User: The target is the rod shape-determining protein MreB from Halopseudomonas. What site does this 81-residue minibinder cover?

Target: MLKSFFEEKLYVRVGVNQFEIDNLSTGKSTIVTAADPFTTRRLLVGEFSSAESQLRDGIRRAQKPGLFRRSPAVVIHPLDMIEDGLCQVESRLFMELAAGAGAHRFVLWTGSRLSPRQALEKLDQV

Starting binder: NEFKINGNMTIATFAENRGLSKDFLIGALQELIAAAESGELDRDSERFKRVRDFLLEKLEEKYPGDEEAVAFVADFKRKHQ

The predicted pose of the binder on its target:
Amino acid sequence: MLKSFFEEKLYVRVGVNQFEIDNLSTGKSTIVTAADPFTTRRLLVGEFSSAESQLRDGIRRAQKPGLFRRSPAVVIHPLDMIEDGLCQVESRLFMELAAGAGAHRFVLWTGSRLSPRQALEKLDQV
Amino acid sequence: NEFKINGNMTIATFAENRGLSKDFLIGALQELIAAAESGELDRDSERFKRVRDFLLEKLEEKYPGDEEAVAFVADFKRKHQ
């Protein structure tokens, strides 16, 4: 309980070759525009290693600097290529992306954009 | 137990895995076929085809000399393409 109190909570929105990262603990926002494009015609994160690496860097920049940097909890929210809903394999790919980028807890969201409070509520359910 | 969101993942475990593992890719392809066979996912849909092709491509790219992966891909293509 107390350990999760120090846990940073992030809301990551995935766009075409872009991550928007809101640190829900500090209120800081970070935008990653992918220098190494990851969106393909097949999948929003078709170049998976590229997406993972750049998200990991973005998460690191979005987190509070300091000696005690814990792996964050992340809401991951794809904003594109979801018009017919995701299949389960796609859902697992986004969860693998969040995990590979450094999250120890994560929630996939595919609905409407969340307010900061709503994003925190999603993480509380896990 | 309140911090166990994904029982497959720990801080140390994710640091050791870079990209999609062989077991993940094979399991994902099998899951995709099971979803099509149950009717949860239309085998003729663009989504099925794109996800299938992505997974096969990644398995071939990352594990080209792996006997299990090569055999799985060959069998999968014979049965499902």

Model: The site combines target helices and loops, with nonpolar Leu43, Phe48, Val89 and Leu93 bordered by charged Arg42, Glu90 and Arg92. The binder meets it mainly through helices 2 and 3. All structures and outcomes here are computed predictions, not laboratory measurements.

User: What does V51I+K62N do in helix 3?

Model: It ranks far lower than the start, with no reliable binding pose. Binder Val51 sits against target Cys87, Val89 and Glu90, while binder Lys62 has no lasting contact. Isoleucine's extra carbon may not fit, though the mutations aren't separated.

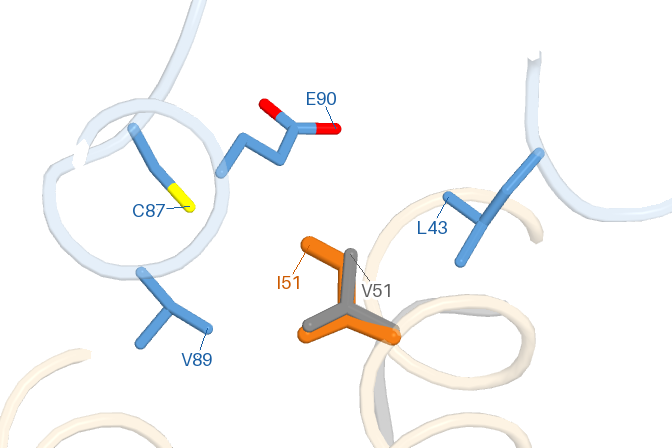
V51I by target Cys87, Val89 and Glu90, with the old side chain gray, the new orange and target residues blue. The close-ups each come from a single predicted structure, whose polar contacts are dashed; the text goes by what most predictions agree on, which may be fewer bonds.

User: And R47K+F54W?

Model: This variant ranks higher and becomes the working design. Binder Lys47 keeps arginine's links to target Glu90 and Gly85, trading a hydrogen bond to Met81 for a salt bridge to Glu83. Binder Trp54 retains phenylalanine's packing, reaches target Arg42 and hydrogen-bonds to the Gly46 backbone, which a phenyl ring cannot do. The pose shifts, and either mutation could be responsible.

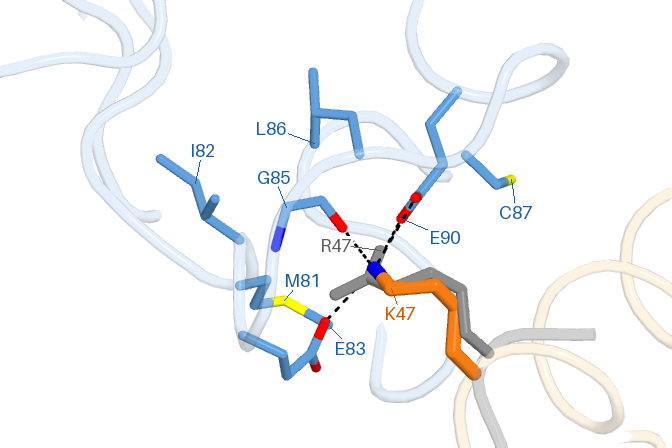
R47K beside target Met81, Glu83, Gly85 and Glu90.

User: How about I11A+L20K?

Model: It comes out behind in the prediction. In helix 1, binder Ala11 gains contact with target His104, but loop residue 20 lets go of target Phe48. Charged lysine probably suits that aromatic neighbor less than leucine does.

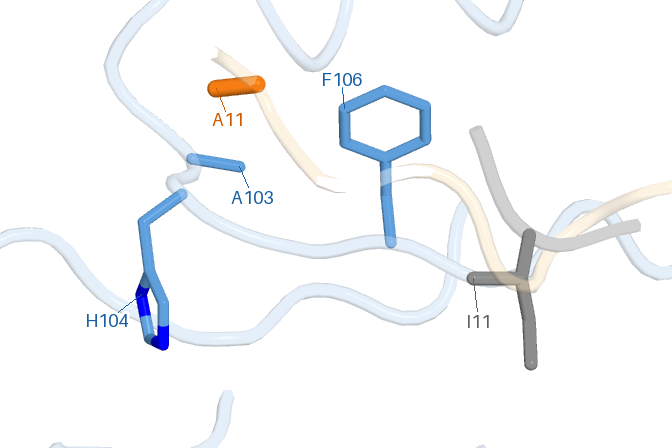
I11A near target His104, with the old binder laid onto the new pose.

User: What happens with N8D+V51S?

Model: It is predicted to be severely damaging, leaving no dependable pose. Binder Asn8 has no regular partner, so suspicion falls on position 51, where small, polar serine would poorly replace valine's packing against target Val89.

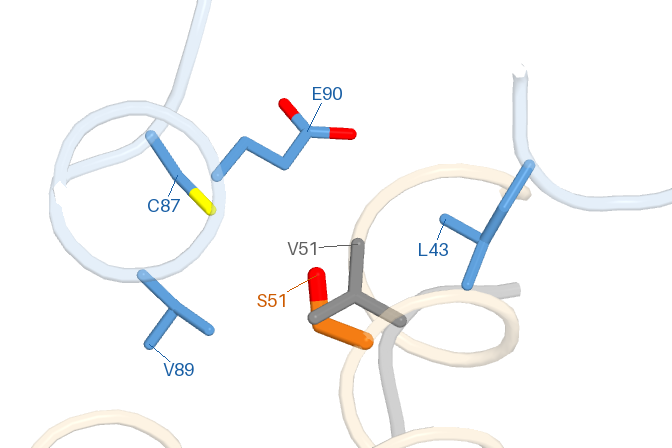
V51S facing target Cys87, Val89 and Glu90.

User: And E2V+L55D?

Model: The variant ranks far lower and cannot be placed with confidence. Binder Glu2, in a loop, has no steady contact, whereas Leu55 in helix 3 rests on target Val89. Pressing a charged aspartate against that nonpolar side chain is the likelier problem.

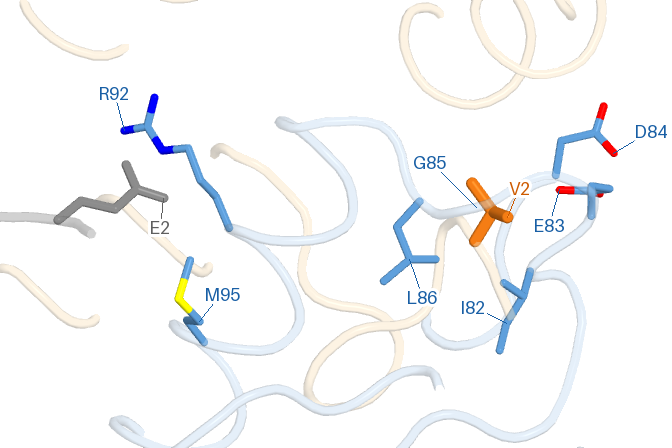
E2V with target Gly85, Leu86 and Arg92, the variant laid onto the earlier design's pose.

User: What about V51I+W54F?

Model: It is predicted to destabilize the complex greatly, and no convincing pose emerges. Binder Phe54 lacks tryptophan's hydrogen-bond donor for target Gly46, yet the starting design docks with phenylalanine. Both variants containing V51I lose their pose, which suggests a tight space around binder Val51.

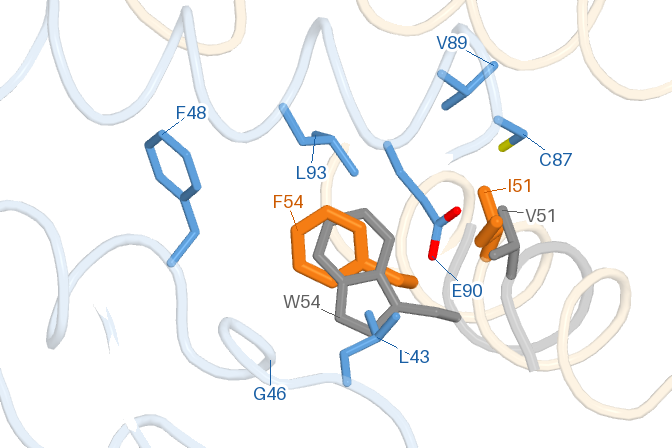
V51I+W54F among target Leu43, Gly46, Val89 and Leu93.

User: What does F24R do by itself?

Model: It is predicted to diminish binding. Binder Phe24, in helix 2, lies against target Arg92 and Leu93. Arginine forms a salt bridge to target Glu96, but gives up that packing and brings positive charge near Arg92. Those costs apparently outweigh the bridge.

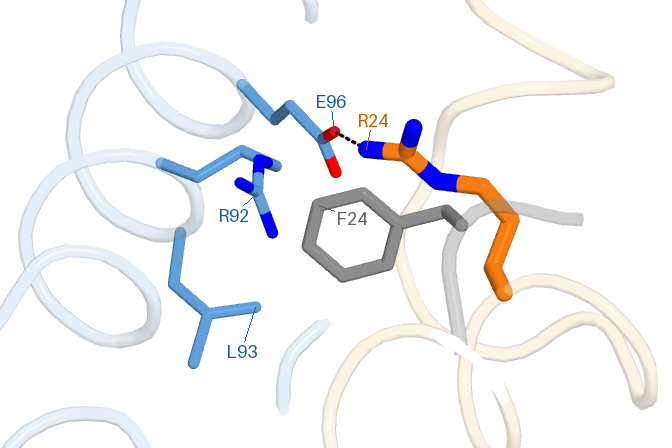
F24R beside target Arg92, Leu93 and Glu96.

User: And K58Q?

Model: This mutation is predicted to boost binding and joins the working design. In helix 3, binder Lys58 pairs with target Glu47, while glutamine only grazes target Gly46. Losing a salt bridge doesn't explain the gain. New packing elsewhere might: binder Phe24 meets target Glu96, and binder Glu57 meets target Arg42.

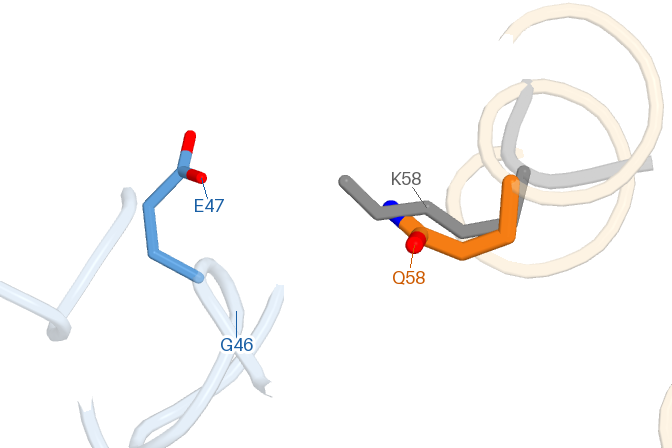
K58Q near target Gly46 and Glu47.

User: How does N1L+W54Y fare?

Model: It ranks lower. Binder Tyr54 keeps the hydrogen bond to target Gly46 but misses Arg42, and the binder's first residue leaves target Gly111. As the pose moves, binder Lys47 and Arg50 lose their salt bridges to target Glu83. The smaller ring may seat helix 3 less well, though N1L could contribute.

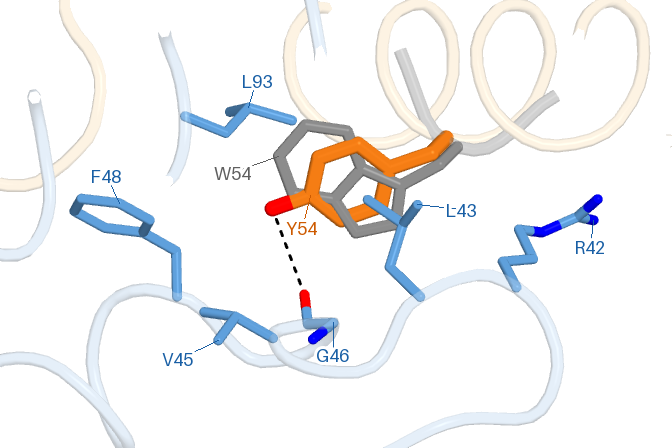
W54Y with target Arg42, Leu43, Gly46 and Leu93.

User: What about E2L+L20W?

Model: The prediction puts it behind the working design. Binder Trp20 keeps leucine's contacts with target Phe48 and Leu93 and adds Glu96, while binder residue 2 loses a hydrogen bond to target Thr110. The binder also moves, separating its Phe24 from target Leu93 and Glu96, and its Ala28 from target Val89. The bulky ring may displace helix 2.

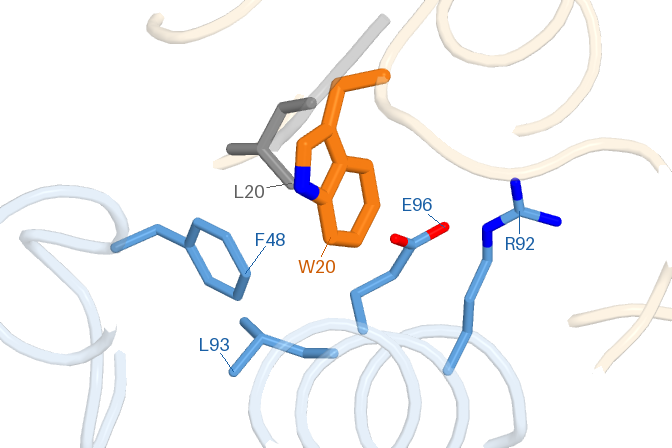
L20W near target Phe48, Leu93 and Glu96.

User: And E31Q+A35D, in helix 2?

Model: The pair is predicted to be advantageous and is carried forward. Binder residue 31 exchanges a salt bridge with target Arg92 for packing against Val89. Binder Asp35 hydrogen-bonds to target Gln88, where alanine had no steady partner, and the adjusted pose brings binder Leu41 onto target Cys87. These gains plausibly repay the lost bridge, but neither mutation can take sole credit.

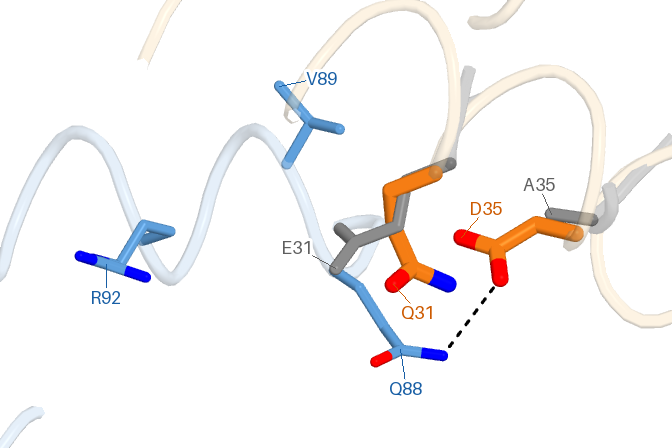
E31Q+A35D beside target Gln88, Val89 and Arg92.

User: What does A28Y+R50Q do?

Model: It comes out far behind, without a trustworthy predicted pose. Binder Ala28 lies against target Val89, where tyrosine may be too large. Binder Arg50 holds target Arg42 and forms a salt bridge with Glu83 that neutral glutamine cannot make. Both mutations could hurt.

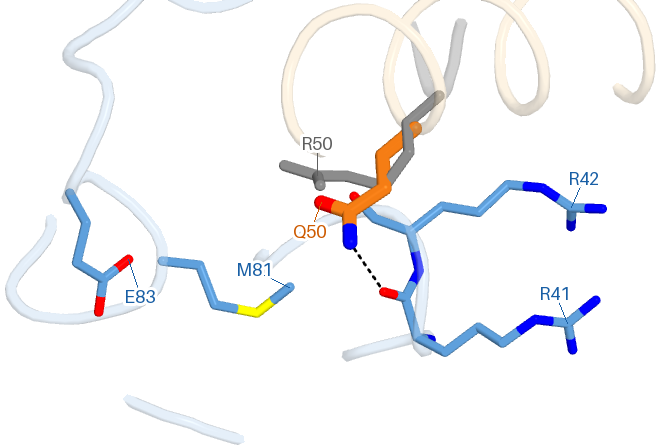
R50Q near target Arg42 and Glu83.

User: And R50Q+W54N?

Model: Binding is predicted to diminish sharply. Binder Gln50 still touches target Arg42 but loses the hydrogen bond to its backbone and the Glu83 bridge. Binder Asn54 keeps the bond to target Gly46, yet packs only against Leu43. In the altered pose, binder Lys47 also loses its Glu83 bridge. The Gly46 bond seems insufficient without the surrounding packing and charge pairing.

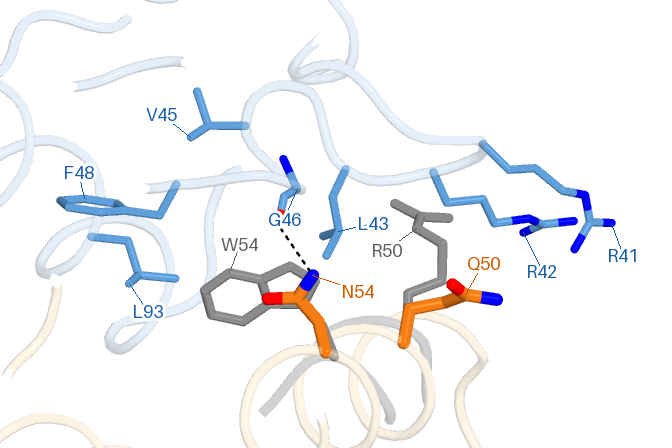
R50Q+W54N with target Arg42, Leu43, Gly46 and Leu93.

User: How about F3N+N17H, in the loops?

Model: It is predicted to be tolerated, ranking about the same, so the working design stays. Binder Asn3 brushes target Gly85 and Leu86. Binder residue 17 swaps faint contacts with target Glu52 and Arg56 for a hydrogen bond to Glu96 and packing against Ala99. The pose changes, but these contacts bring no evident benefit.

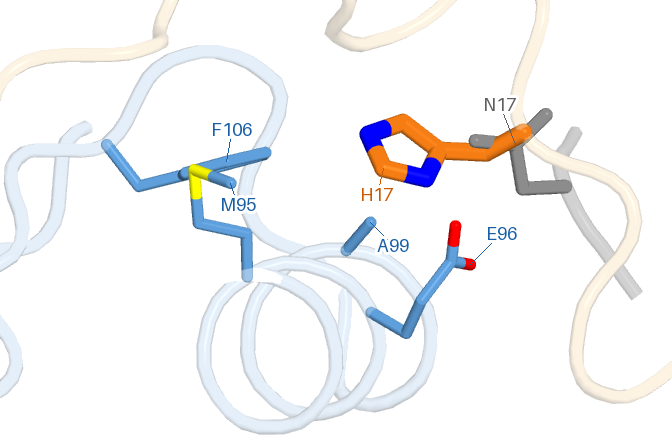
N17H near target Glu96 and Ala99, with the old binder laid onto the new pose.

User: And I11F+F14I?

Model: The ranking is essentially unchanged, and neither mutation is kept. These helix 1 positions make no consistent target contact before or after, which probably explains the indifference.

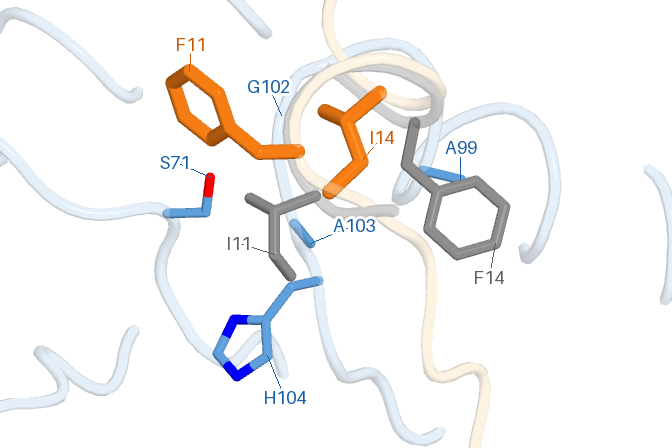
I11F+F14I with target Ala99, Ala103 and His104.

User: What happens with D35E+K47T?

Model: It ranks lower. Binder Glu35 still hydrogen-bonds to target Gln88, through that residue's backbone. Binder Thr47 keeps contact with target Cys87 but loses lysine's salt bridges to Glu83 and Glu90 and its bond to Gly85. The pose shifts, and binder Arg50 loses its Glu83 bridge too. Removing positive charge from this acidic patch is the likely cost.

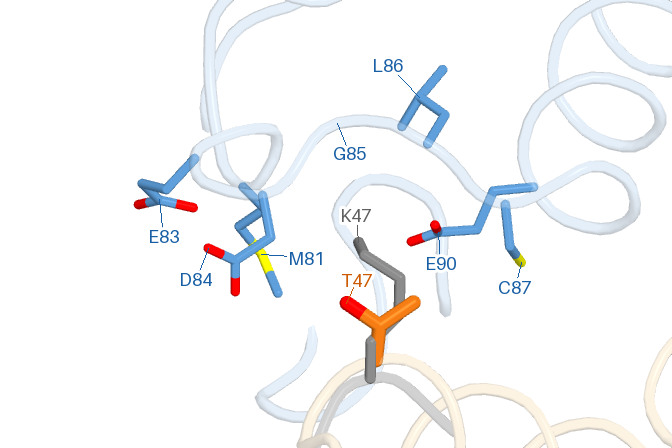
K47T among target Glu83, Gly85, Cys87 and Glu90.

User: Which design is best overall?

Model: The one carrying E31Q+A35D+R47K+F54W+K58Q, which ranks far higher than the start and has a confidently predicted interface.

Final binder: NEFKINGNMTIATFAENRGLSKDFLIGALQQLIADAESGELDRDSEKFKRVRDWLLEQLEEKYPGDEEAVAFVADFKRKHQ

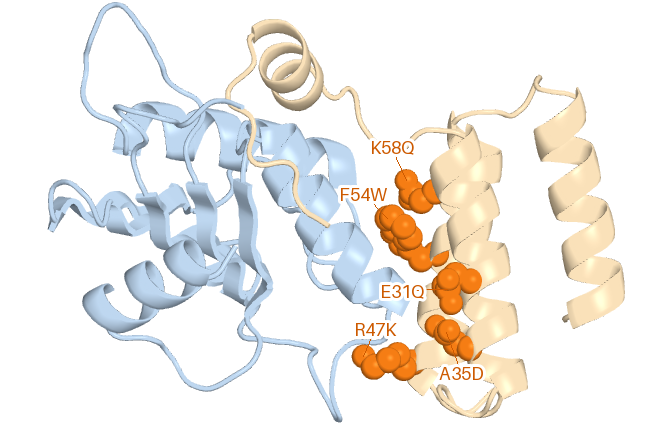
The final complex, with the target pale blue, the binder pale orange and side chains that differ from the start as orange spheres.

User: What does this target want from a binder?

Model: The predictions favor a closely fitted nonpolar center. Binder Ala28, Leu32, Val51 and Leu55 surround target Val89, while binder Leu20 and Phe24 cover target Leu93. At binder position 54 they favor tryptophan, which combines broad packing with a hydrogen bond to the target's Gly46 backbone.

Around that center, they favor positive binder residues, Lys47 and Arg50, facing the acidic patch of target Glu83 and Glu90. The best design also has Asp35 as a polar partner for target Gln88, and neutral glutamines at binder positions 31 and 58, so not every salt bridge needs keeping.

Most mutations come in pairs, so individual preferences remain inferences. Within that limit, the predictions argue against resizing the binder's Val51, adding bulk at 20 or 28, putting charge at 20, 24 or 55, shrinking Trp54, or neutralizing 47 or 50.